An antibody Fv against chorismate mutase: what each mutation is predicted to do

The target is chorismate mutase from Alphaproteobacteria, and the binder is an antibody Fv with a heavy chain (H:) and a light chain (L:), each numbered sequentially from its first residue.

Target sequence: MKKEVKTQLDEYRESIDNIDSMLVFLLAERFKITEKVGKLKADNNLPASDKNREAKQRERLERLSAKAGIKPGFISRLLNFIIGEVVKNHKKLKKNS

Starting binder, the first incumbent: VH: QVQLVQSGAEVKKPGSSVKVSCKASGGTSRYDLVSWVRQAPGQGLEWMGWILPLFGKANYAQKFQGRVIITADESSNTAYMELNSLKSEDTAVYYCAKKYLLAPLTKGGKTSDRHYIWGQGTMVTVSS VL: DIVLTQTPLSLPVSLGDQASISCRSSQSLVHSNGNTYLHWYLQKPGQSPKLLIYKVSNRASGVPDRFSGSGSGTDFTLKISRVEAEDLGVYFCSQMDEAFIMTFGAGTKLELK

Predicted starting complex, target first:
């Protein structure tokens, strides 16, 4: 492999690593906020999941994905995984309160 | 080239607070990181925390957690570091340093484009 | 937590001498992408730090070729082949991890005998 190609790969990988670090910090902040939501729901006897909000959220993010050039369905699968973890935590908070 | 200009030197009493500003002159990437580092007289450099100005997300060294607040105003290209409950041990030069996390692809995206640019430093003296 | 240990802390020299400064990391600085983000700075009195060497061995723009960096894993060295008066000051090794935390060595003061 030519040194110029290796150098370019290294630069792209550094950018990807920085993006991944920012993603981790943004997800951590998102989980902190949803933890506060979960506590509010437990304190007020609200359901852990809100299917109407989740559906609207998926719809909005699919439209945003299309504008950003992300293939259809990718964001929905990622969001389903994230929401699944959030709802699991909300159910734990509700049981423990 | 981008320059970071910090606010002027301050003399403070123990127990008070200081807020140091750091303004970028020139264009700024949306995906930058601003770090605050201090240096007590005759001592080495000590990282205090960082902020991602686009997101308003800050992270602090454990030593300063609860005493430091780092903020940014994207509209003015200015970051701030506020240190509360000052002690004589907080006498130091305070630096801001900025780094681009995503290098421009049109310039080959070289690592040198992502190095820290340092402000001139702000001397904060804490004495009775 | 990563700790960078520099030796020596003070390095008296005569002009024209070769100088060598060591930086040892408490853990490997090799990232999964194969890069090692160990950097060297020079700080002159009353000034902010100036980058000399990035990613172990790459000279920053405008840095003379009498400066060289080497090492791998946990052990790193900065060498000055012929010390000049403008090289006097305090040298720091530095790294930034994946959480954007900066770590610095305590510094090495390069000073005249």
């Amino acid at each position: 492999m030519k040194k110029e190609v290796k150098t370019q790969l290294d630069e792209y990988r550094e950018s990807i690593d920085n993006i991944d670090s920012m993603l981790v910090f943004l997800l951590a902040e998102r989980f902190k906020i949803t933890e506060k939501v979960g506590k509010l729901k437990a304190d007020n006897n609200l359901p852990a999941s809100d299917k109407n909000r989740e559906a609207k959220q998926r719809e909005r993010l699919e439209r945003l994905s299309a504008k950003a050039g992300i293939k259809p369905g990718f964001i929905s699968r990622l969001l389903n995984f994230i929401i699944g973890e959030v709802v699991k935590n909300h159910k734990k908070l509700k049981k423990n309160s | 080239q981008v320059q970071l200009v910090q606010s002027g030197a301050e003399v403070k009493k123990p127990g008070s607070s200081v807020k140091v500003s750091c303004k970028a002159s020139g264009g700024t990437s949306r995906y930058d990181l601003v770090s605050w580092v201090r240096q007590a007289p005759g001592q080495g450099l000590e990282w205090m925390g960082w902020i991602l100005p686009l997101f308003g997300k800050a992270n602090y060294a454990q030593k300063f957690q609860g005493r430091v607040i780092i903020t940014a105003d994207e509209s003015s290209n200015t970051a701030y570091m506020e240190l509360n409950s000052l002690k004589s041990e907080d006498t130091a030069v305070y630096y801001c340093a900025k780094k681009y996390l995503l290098a421009p692809l049109t310039k080959g995206g070289k690592t040198s484009d992502r190095h820290y640019i340092w402000g001139q430093g702000t001397m904060v003296t804490v004495s009775s | 937590d990563i700790v960078l240990t520099q030796t020596p802390l003070s390095l008296p020299v005569s002009l024209g001498d070769q100088a060598s400064i060591s930086c040892r990391s408490s853990q490997s600085l090799v990232h999964s992408n194969g890069n090692t983000y160990l950097h060297w700075y020079l700080q002159k009195p009353g000034q902010s730090p100036k980058l000399l060497i990035y990613k172990v061995s790459n000279r920053a723009s405008g840095v003379p070729d009498r400066f060289s960096g080497s090492g791998s894993g946990t052990d790193f060295t900065l060498k000055i082949s012929r010390v000049e008066a403008e090289d006097l000051g305090v040298y720091f090794c530095s790294q930034m991890d994946e959480a954007f935390i900066m770590t610095f060595g305590a510094g090495t003061k390069l000073e005249l005998k």

Structures and binding changes alike are computed with a structure prediction model, not measured in the lab.

Q: Step 1 makes two light-chain mutations, L:Asn35→His in CDR-L1 and L:Phe100→Asn in CDR-L3. L:Asn35 only grazes target Asp10, while L:Phe100 packs against target Ser21, Met22 and Phe25. For this double variant, indicate the direction of any change in predicted binding.

A: Downward: binding is predicted to deteriorate, and the incumbent stays. The modelled complex is too uncertain to read new contacts from. Replacing a large aromatic side chain with a small polar one probably costs greasy contact with target Met22 and Phe25, but the two mutations are not separated here.

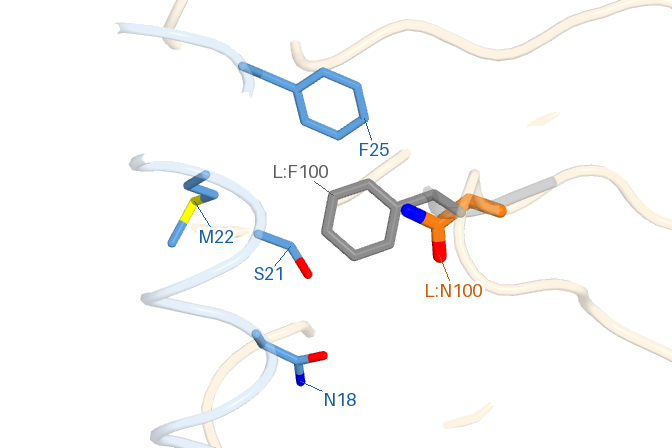
Close-up of L:Phe100→Asn near target Asn18, Ser21, Met22 and Phe25; old side chain gray, new one orange, target residues blue. Each close-up shows one of several predicted models, with close polar atoms joined by dashes; only those that persist from model to model count as bonds in the text.

Q: Step 2 tests L:Asn33→Asp in CDR-L1. L:Asn33 hydrogen-bonds to target Asp17. Classify the effect on predicted binding as increased, decreased or unchanged.

A: Decreased, by prediction; the mutation is dropped. No dependable pose comes back, so the new contacts are unknown. The likely reason is charge: the mutation puts a negative side chain where the old one met a negative target residue.

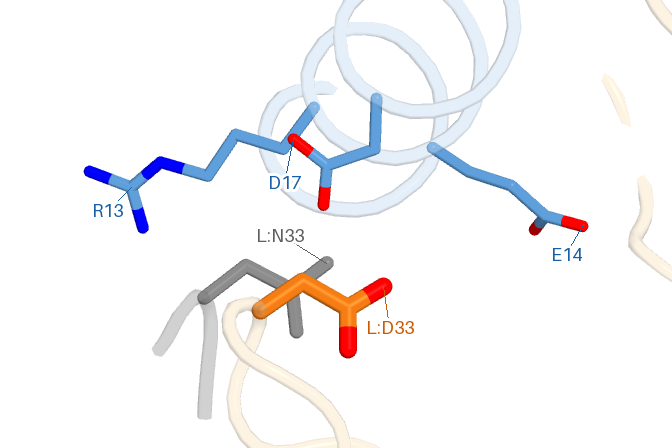
Close-up of L:Asn33→Asp with target Arg13, Glu14 and Asp17.

Q: Step 3 changes two CDR-L3 residues together, L:Glu98→Tyr and L:Phe100→His. The backbone of L:Glu98 hydrogen-bonds to target Ser21, and L:Phe100 packs on target Ser21, Met22 and Phe25. Is the binder expected to bind better or worse after this?

A: Worse, apparently, so the incumbent is kept. Again the model gives no pose firm enough to describe. Histidine is smaller and more polar than phenylalanine, which may suit the apolar target Met22 and Phe25 less well, though the tyrosine could equally share the blame.

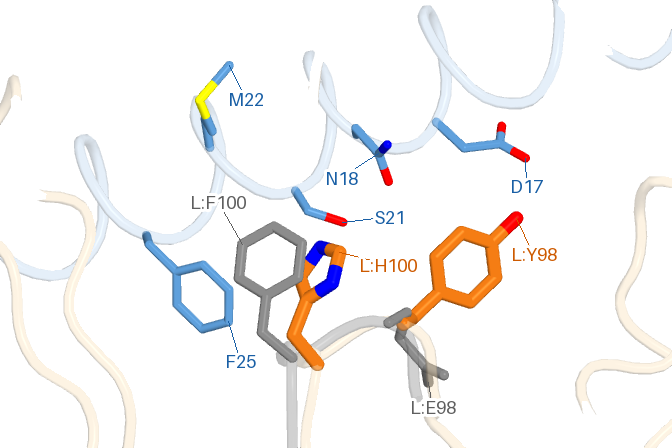
Close-up of L:Phe100→His and L:Glu98→Tyr with target Asp17, Asn18, Ser21, Met22 and Phe25.

Q: Step 4 returns to CDR-L1 with L:Asn33→Ser. The asparagine still hydrogen-bonds to target Asp17. Is predicted binding impaired by this mutation?

A: Not at all; it is predicted to be enhanced, and the serine variant becomes the incumbent. L:Ser33 keeps the hydrogen bond to target Asp17 and now packs on target Arg13. Nearby, L:Asn35 hydrogen-bonds to the backbone of target Asp10, L:Tyr37 hydrogen-bonds to target Asp17, and L:Lys55 forms a salt bridge with target Glu11. A plausible reading is that a small, uncharged polar side chain fits here without adding negative charge.

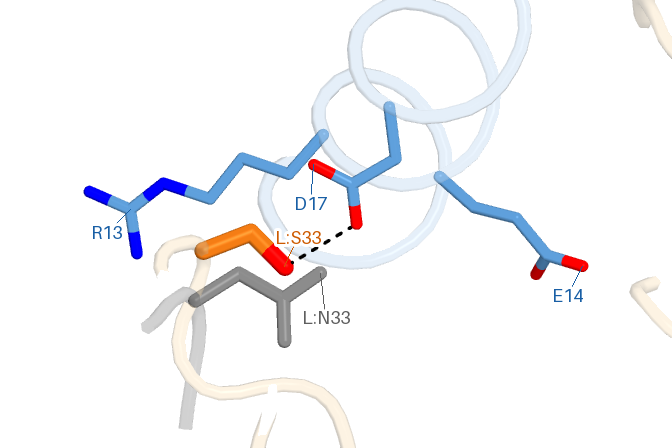
Close-up of L:Asn33→Ser with target Arg13, Glu14 and Asp17.

Q: Step 5 combines H:Thr111→Val in CDR-H3 with L:Ser33→Ala in CDR-L1. H:Thr111 makes only slight contact with target Glu11; L:Ser33 packs on target Arg13 and hydrogen-bonds to target Asp17. For this pair, indicate the direction of any change in predicted binding.

A: No directional change is predicted, and the incumbent is retained. H:Val111 packs on target Gln8 and Glu11, while L:Ala33 keeps the packing on target Arg13 but has no hydroxyl to bond target Asp17. The added packing may offset the lost hydrogen bond, or both effects may be small; the pair cannot say which.

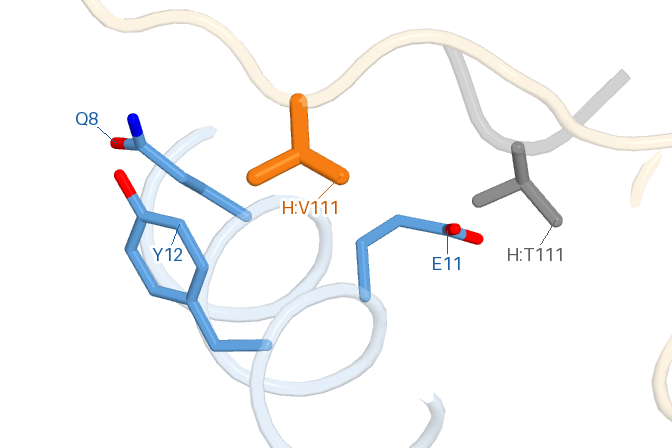
Close-up of H:Thr111→Val with target Gln8, Glu11 and Tyr12, the old binder laid onto the new pose.

Q: Step 6 enlarges two CDR-H3 leucines, H:Leu102→Phe and H:Leu105→Phe. H:Leu102 packs on target Ser15 and Ile19, and H:Leu105 on target Tyr12. Classify the effect on predicted binding as increased, decreased or unchanged.

A: Decreased, according to the prediction, so both leucines remain. H:Phe102 packs on target Ile19 and Met22 but leaves target Ser15, and H:Phe105 holds no steady contact with the target. L:His31 gains packing on target Asp17, while L:Asn35 loses its hydrogen bond to the backbone of target Asp10. The bulkier rings may simply fit less well, though which one matters more is unresolved.

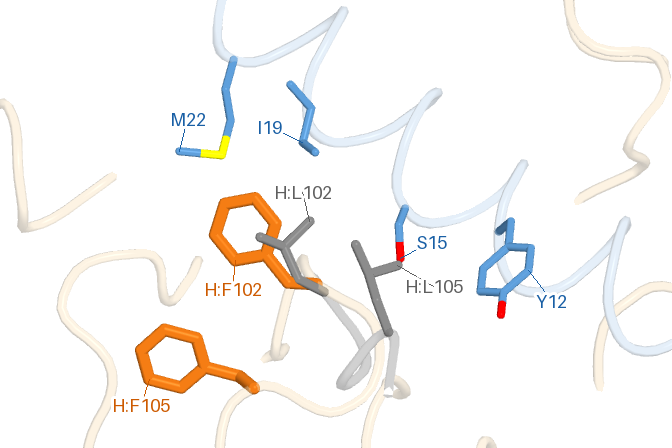
Close-up of H:Leu102→Phe and H:Leu105→Phe with target Tyr12, Ser15, Ile19 and Met22.

Q: Step 7 is H:Arg114→Gly in CDR-H3. The arginine forms salt bridges with target Glu11 and Glu14, packs on Glu14 and hydrogen-bonds to target Ser15. Would the binder be expected to bind better or worse?

A: Worse, by prediction, and the arginine stays. The new pose is too unsure to list contacts. Glycine has neither charge nor side chain, so it cannot replace the arginine's attraction to two acidic target residues.

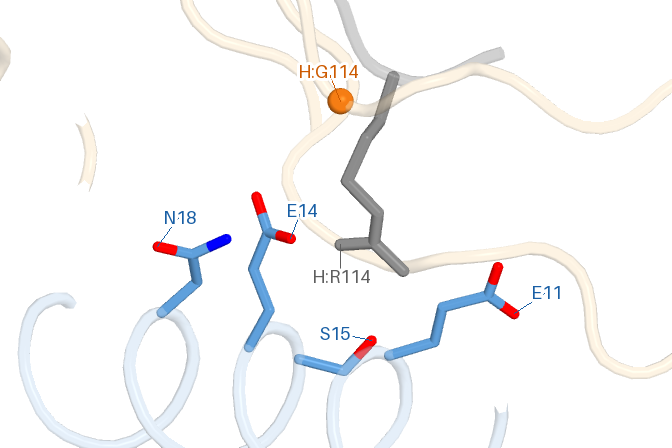
Close-up of H:Arg114→Gly with target Glu11, Glu14, Ser15 and Asn18.

Q: Step 8 pairs H:Lys99→His in CDR-H3 with L:Glu98→Ser in CDR-L3. H:Lys99 forms a salt bridge with target Glu14; L:Glu98 hydrogen-bonds to target Ser21 through its backbone. Is predicted binding impaired?

A: No, it is predicted to improve, and the double variant becomes the incumbent. H:His99 has only marginal contact with target Glu14 and Asn18, yet L:Ser98 keeps the backbone hydrogen bond. L:His31 now packs on and hydrogen-bonds to target Asp17, and L:Lys55 packs on target Glu14. Losing the acidic L:Glu98 beside a target site rich in acids may help, but the contacts do not show which mutation earns the gain.

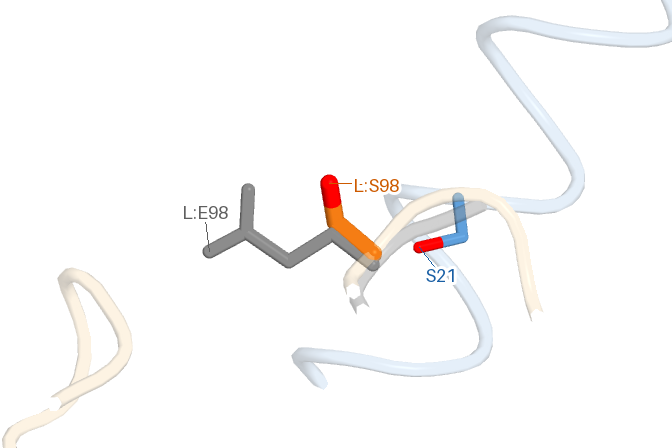
Close-up of L:Glu98→Ser with target Ser21.

Q: Step 9 tests L:Tyr37→Phe in CDR-L1. The tyrosine packs on target Glu14 and Asp17 and hydrogen-bonds to Asp17. For this variant, indicate the direction of any change in predicted binding.

A: Downward: binding is expected to weaken, and the incumbent holds. L:Phe37 still packs on target Glu14 but no longer touches target Asp17. L:Ser33 gains packing on target Arg13, while L:His31 loses its contacts with target Asp17 and H:Arg114 its salt bridge with target Glu11. The missing hydroxyl is the simplest explanation, since the ring itself is kept.

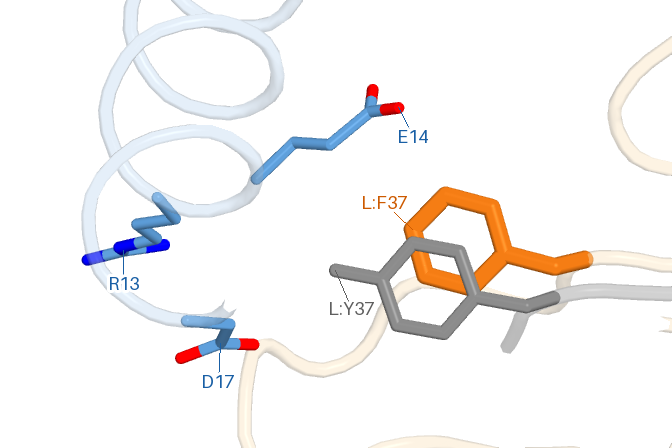
Close-up of L:Tyr37→Phe with target Arg13, Glu14 and Asp17.

Q: Step 10 makes a different change at the same place, L:Tyr37→Asn. The old contacts are again packing on target Glu14 and Asp17 plus the hydrogen bond to Asp17. Classify the effect on predicted binding as increased, decreased or unchanged.

A: Decreased, the model suggests; the tyrosine is kept. L:Asn37 hydrogen-bonds to target Glu14 but makes no packing contact. H:Thr111 gains a hydrogen bond to target Glu11, L:Ser32 gains one to target Asp17, and L:Ser33 packs on target Arg13. Against that, H:Arg114 loses its salt bridges with target Glu11 and Glu14 and its packing on Glu14. A polar group without the aromatic ring appears insufficient.

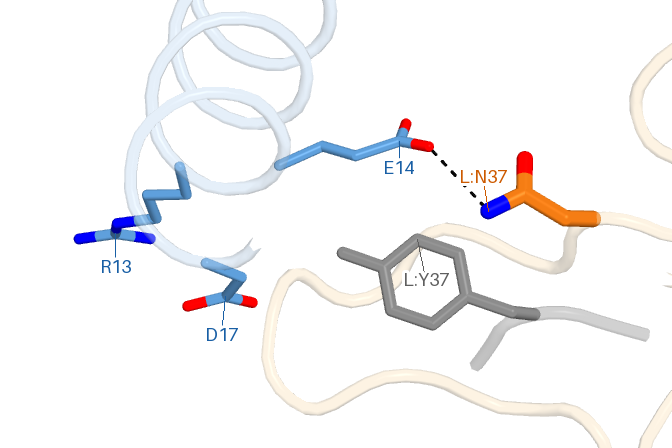
Close-up of L:Tyr37→Asn with target Arg13, Glu14 and Asp17.

Q: Step 11 joins L:Tyr37→Phe with L:Ser98→Thr. L:Tyr37 packs on target Glu14 and Asp17 and hydrogen-bonds to Asp17; the backbone of L:Ser98 hydrogen-bonds to target Ser21. Would this binder be expected to bind better or worse?

A: Worse, apparently, and neither mutation is carried forward. L:Phe37 packs on target Glu14 alone, and L:Thr98 preserves the backbone hydrogen bond. L:His31 loses its contacts with target Asp17, and L:Lys55 its packing on target Glu14. The lost tyrosine hydroxyl probably contributes, as phenylalanine alone is also predicted to be worse; the threonine's own effect stays unknown.

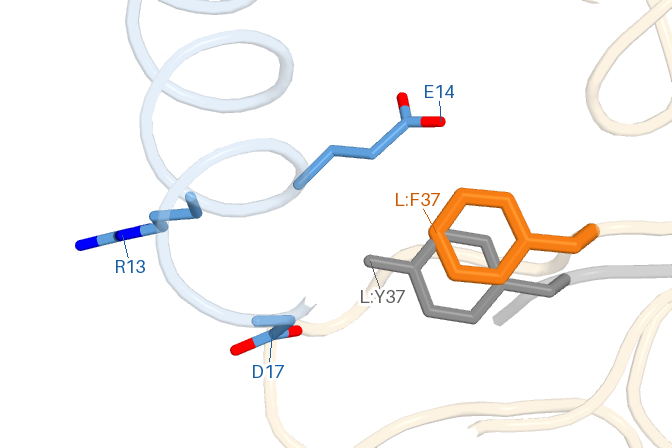
Close-up of L:Tyr37→Phe with target Arg13, Glu14 and Asp17.

Q: Step 12 combines H:Phe55→Val in CDR-H2 with H:Arg114→Gly in CDR-H3. H:Phe55 packs on target Leu26. H:Arg114 forms salt bridges with target Glu11 and Glu14, packs on Glu14, and hydrogen-bonds to target Ser15 and the backbone of Glu11. Is predicted binding impaired?

A: Yes, impaired, and by a large margin in the prediction; the incumbent stands. H:Val55 shifts to target Phe25, and H:Gly114 has no lasting target contact. H:Leu54 gains packing on target Met22, but H:Lys57 loses its salt bridge with target Glu29 and H:Ala103 its backbone hydrogen bond to target Ser15. Losing the arginine's charge likely matters, as in step 7, while the valine's share is not isolated.

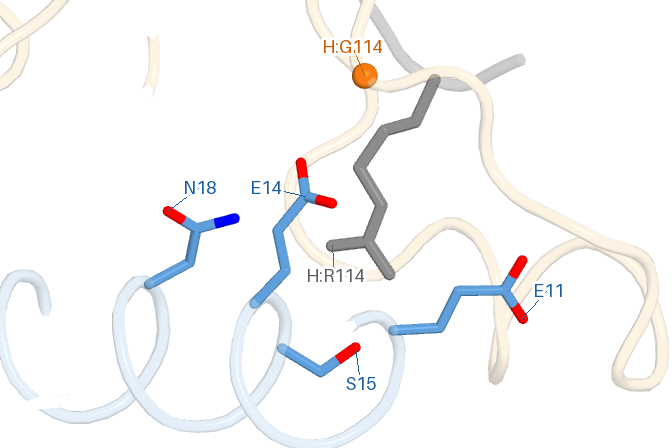
Close-up of H:Arg114→Gly with target Glu11, Glu14, Ser15 and Asn18.

Q: Step 13 tests L:Asn35→Asp in CDR-L1. The asparagine side chain hydrogen-bonds to the backbone of target Asp10. For this variant, indicate the direction of any change in predicted binding.

A: Sharply downward: binding is predicted to deteriorate greatly, and the asparagine stays. No trustworthy pose shows what the aspartate touches. Repulsion is the probable cause, with a new negative charge placed close to acidic target residues.

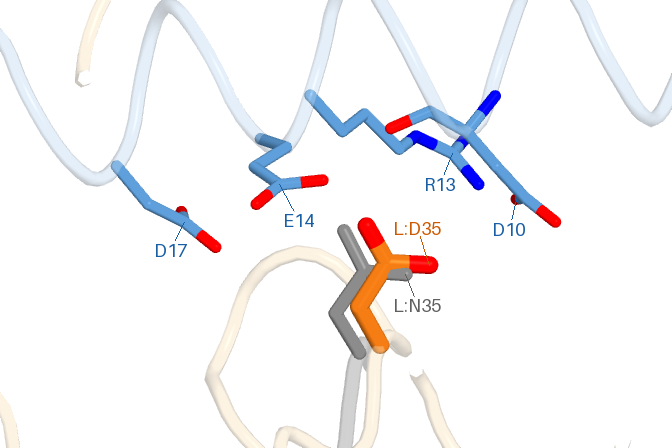
Close-up of L:Asn35→Asp with target Asp10, Arg13, Glu14 and Asp17, the variant laid onto the earlier design's pose.

Q: Step 14 is H:Leu101→Gly in CDR-H3. The leucine packs on target Asn18 and Met22, and its backbone hydrogen-bonds to Asn18. Classify the effect on predicted binding as increased, decreased or unchanged.

A: Decreased, by prediction, leaving the incumbent unchanged. H:Gly101 keeps the backbone hydrogen bond but not the packing. H:Leu102 moves onto target Met22 and off target Ser15, and H:Ala103 loses its backbone hydrogen bond to Ser15. The missing apolar side chain is the likely cost.

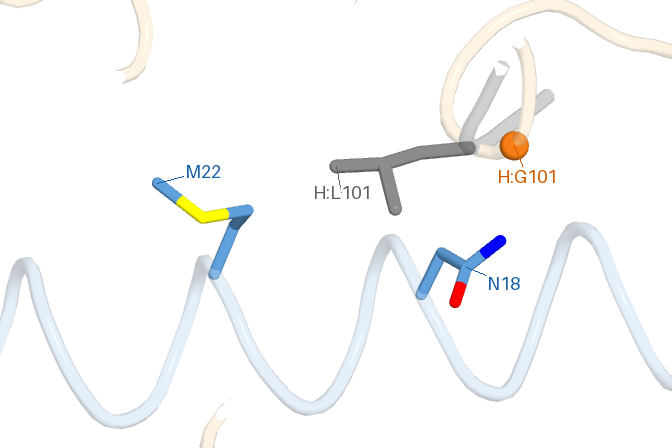
Close-up of H:Leu101→Gly with target Asn18 and Met22.

Q: Step 15 tests H:Lys57→Ile in CDR-H2. The lysine forms a salt bridge with target Glu29 but also sits near target Lys32, a like charge. Would the binder be expected to bind better or worse?

A: Better, the model predicts, and isoleucine enters the incumbent. H:Ile57 packs on target Leu26 and Glu29, and H:Thr111 gains a hydrogen bond to target Glu11. Apolar contact with target Leu26, together with relief from the like charge, may outweigh the lost salt bridge.

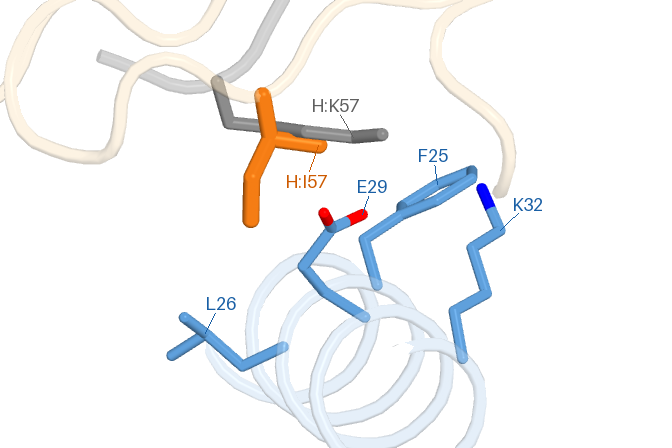
Close-up of H:Lys57→Ile with target Phe25, Leu26, Glu29 and Lys32.

Q: Step 16 is H:Leu101→Arg. The leucine packs on target Asn18 and Met22, with its backbone hydrogen-bonded to Asn18. Is predicted binding impaired?

A: Yes, strongly impaired in the prediction, so the leucine remains. H:Arg101 keeps all those contacts and even adds a side-chain hydrogen bond to target Asn18. Elsewhere, H:Arg114 loses its salt bridges with target Glu11 and Glu14 and its packing on Glu14. A long, charged side chain may be a poor match for target Met22, whatever it gains at Asn18.

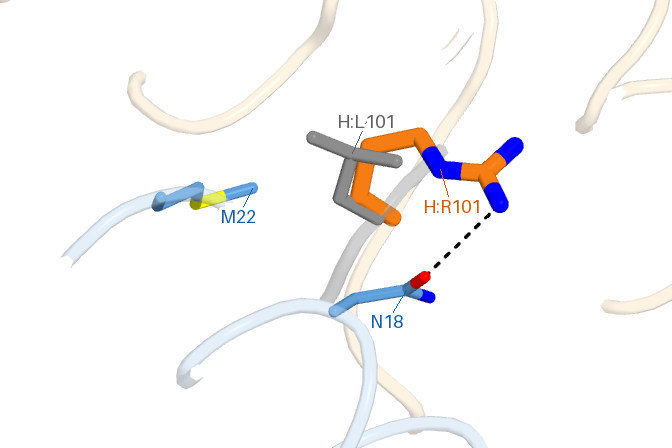
Close-up of H:Leu101→Arg with target Asn18 and Met22.

Q: Step 17 tries H:Leu101→Tyr. The leucine's contacts are the same: packing on target Asn18 and Met22, and the backbone hydrogen bond to Asn18. For this variant, indicate the direction of any change in predicted binding.

A: Downward again, and steeply, by prediction; the incumbent keeps its leucine. H:Tyr101 reproduces the old contacts, and the only listed loss is the hydrogen bond from H:Thr111 to target Glu11. The contacts do not account for so large a drop, though the bulkier side chain may fit poorly.

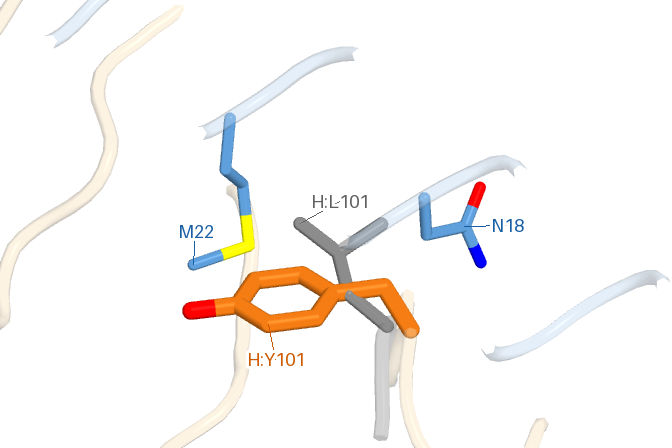
Close-up of H:Leu101→Tyr with target Asn18 and Met22.

The best design overall is the incumbent from step 15. It carries L:Asn33→Ser, H:Lys99→His, L:Glu98→Ser and H:Lys57→Ile, and is predicted to bind far better than the starting binder, with moderate confidence in its modelled interface.

Final binder: VH: QVQLVQSGAEVKKPGSSVKVSCKASGGTSRYDLVSWVRQAPGQGLEWMGWILPLFGIANYAQKFQGRVIITADESSNTAYMELNSLKSEDTAVYYCAKHYLLAPLTKGGKTSDRHYIWGQGTMVTVSS VL: DIVLTQTPLSLPVSLGDQASISCRSSQSLVHSSGNTYLHWYLQKPGQSPKLLIYKVSNRASGVPDRFSGSGSGTDFTLKISRVEAEDLGVYFCSQMDSAFIMTFGAGTKLELK

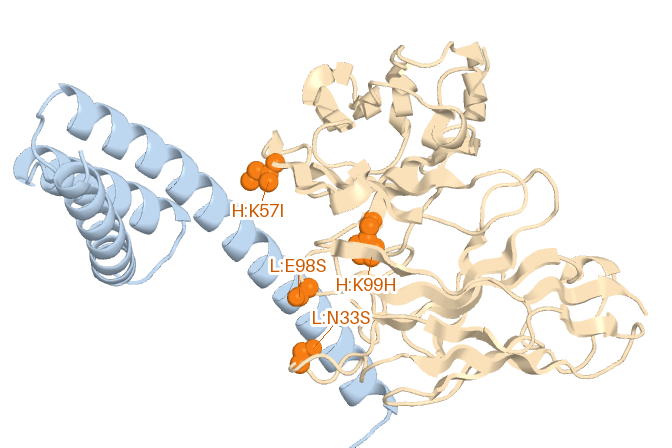
The whole final complex, target pale blue and binder pale orange, with the side chains that differ from the start as orange spheres.

What does this target want from a binder? Its site mixes acidic residues (Asp10, Glu11, Glu14, Asp17) with apolar ones (Ile19, Met22, Phe25, Leu26), and the predictions favor matching each kind.

Facing the acids, they favor arginine at H:114 and tyrosine at L:37, where neither the ring alone nor a small polar group alone suffices. L:33 favors a small, uncharged side chain: serine beats asparagine, and alanine comes out level only alongside H:Thr111→Val. L:35 favors asparagine. Aspartate is best avoided at both L:33 and L:35.

Facing the apolar patch, the predictions favor leucine at H:101 over glycine, arginine and tyrosine, and isoleucine over lysine at H:57. Phenylalanine at L:100 and leucines at H:102 and H:105 also look worth keeping, but their replacements are tested only in pairs, as is valine at H:55. Serine at L:98 and histidine at H:99 improve the prediction together, so neither can be credited alone.

A broader lesson is that contacts are only a guide: at H:101, arginine and tyrosine keep the leucine's contacts and are still predicted to be far worse.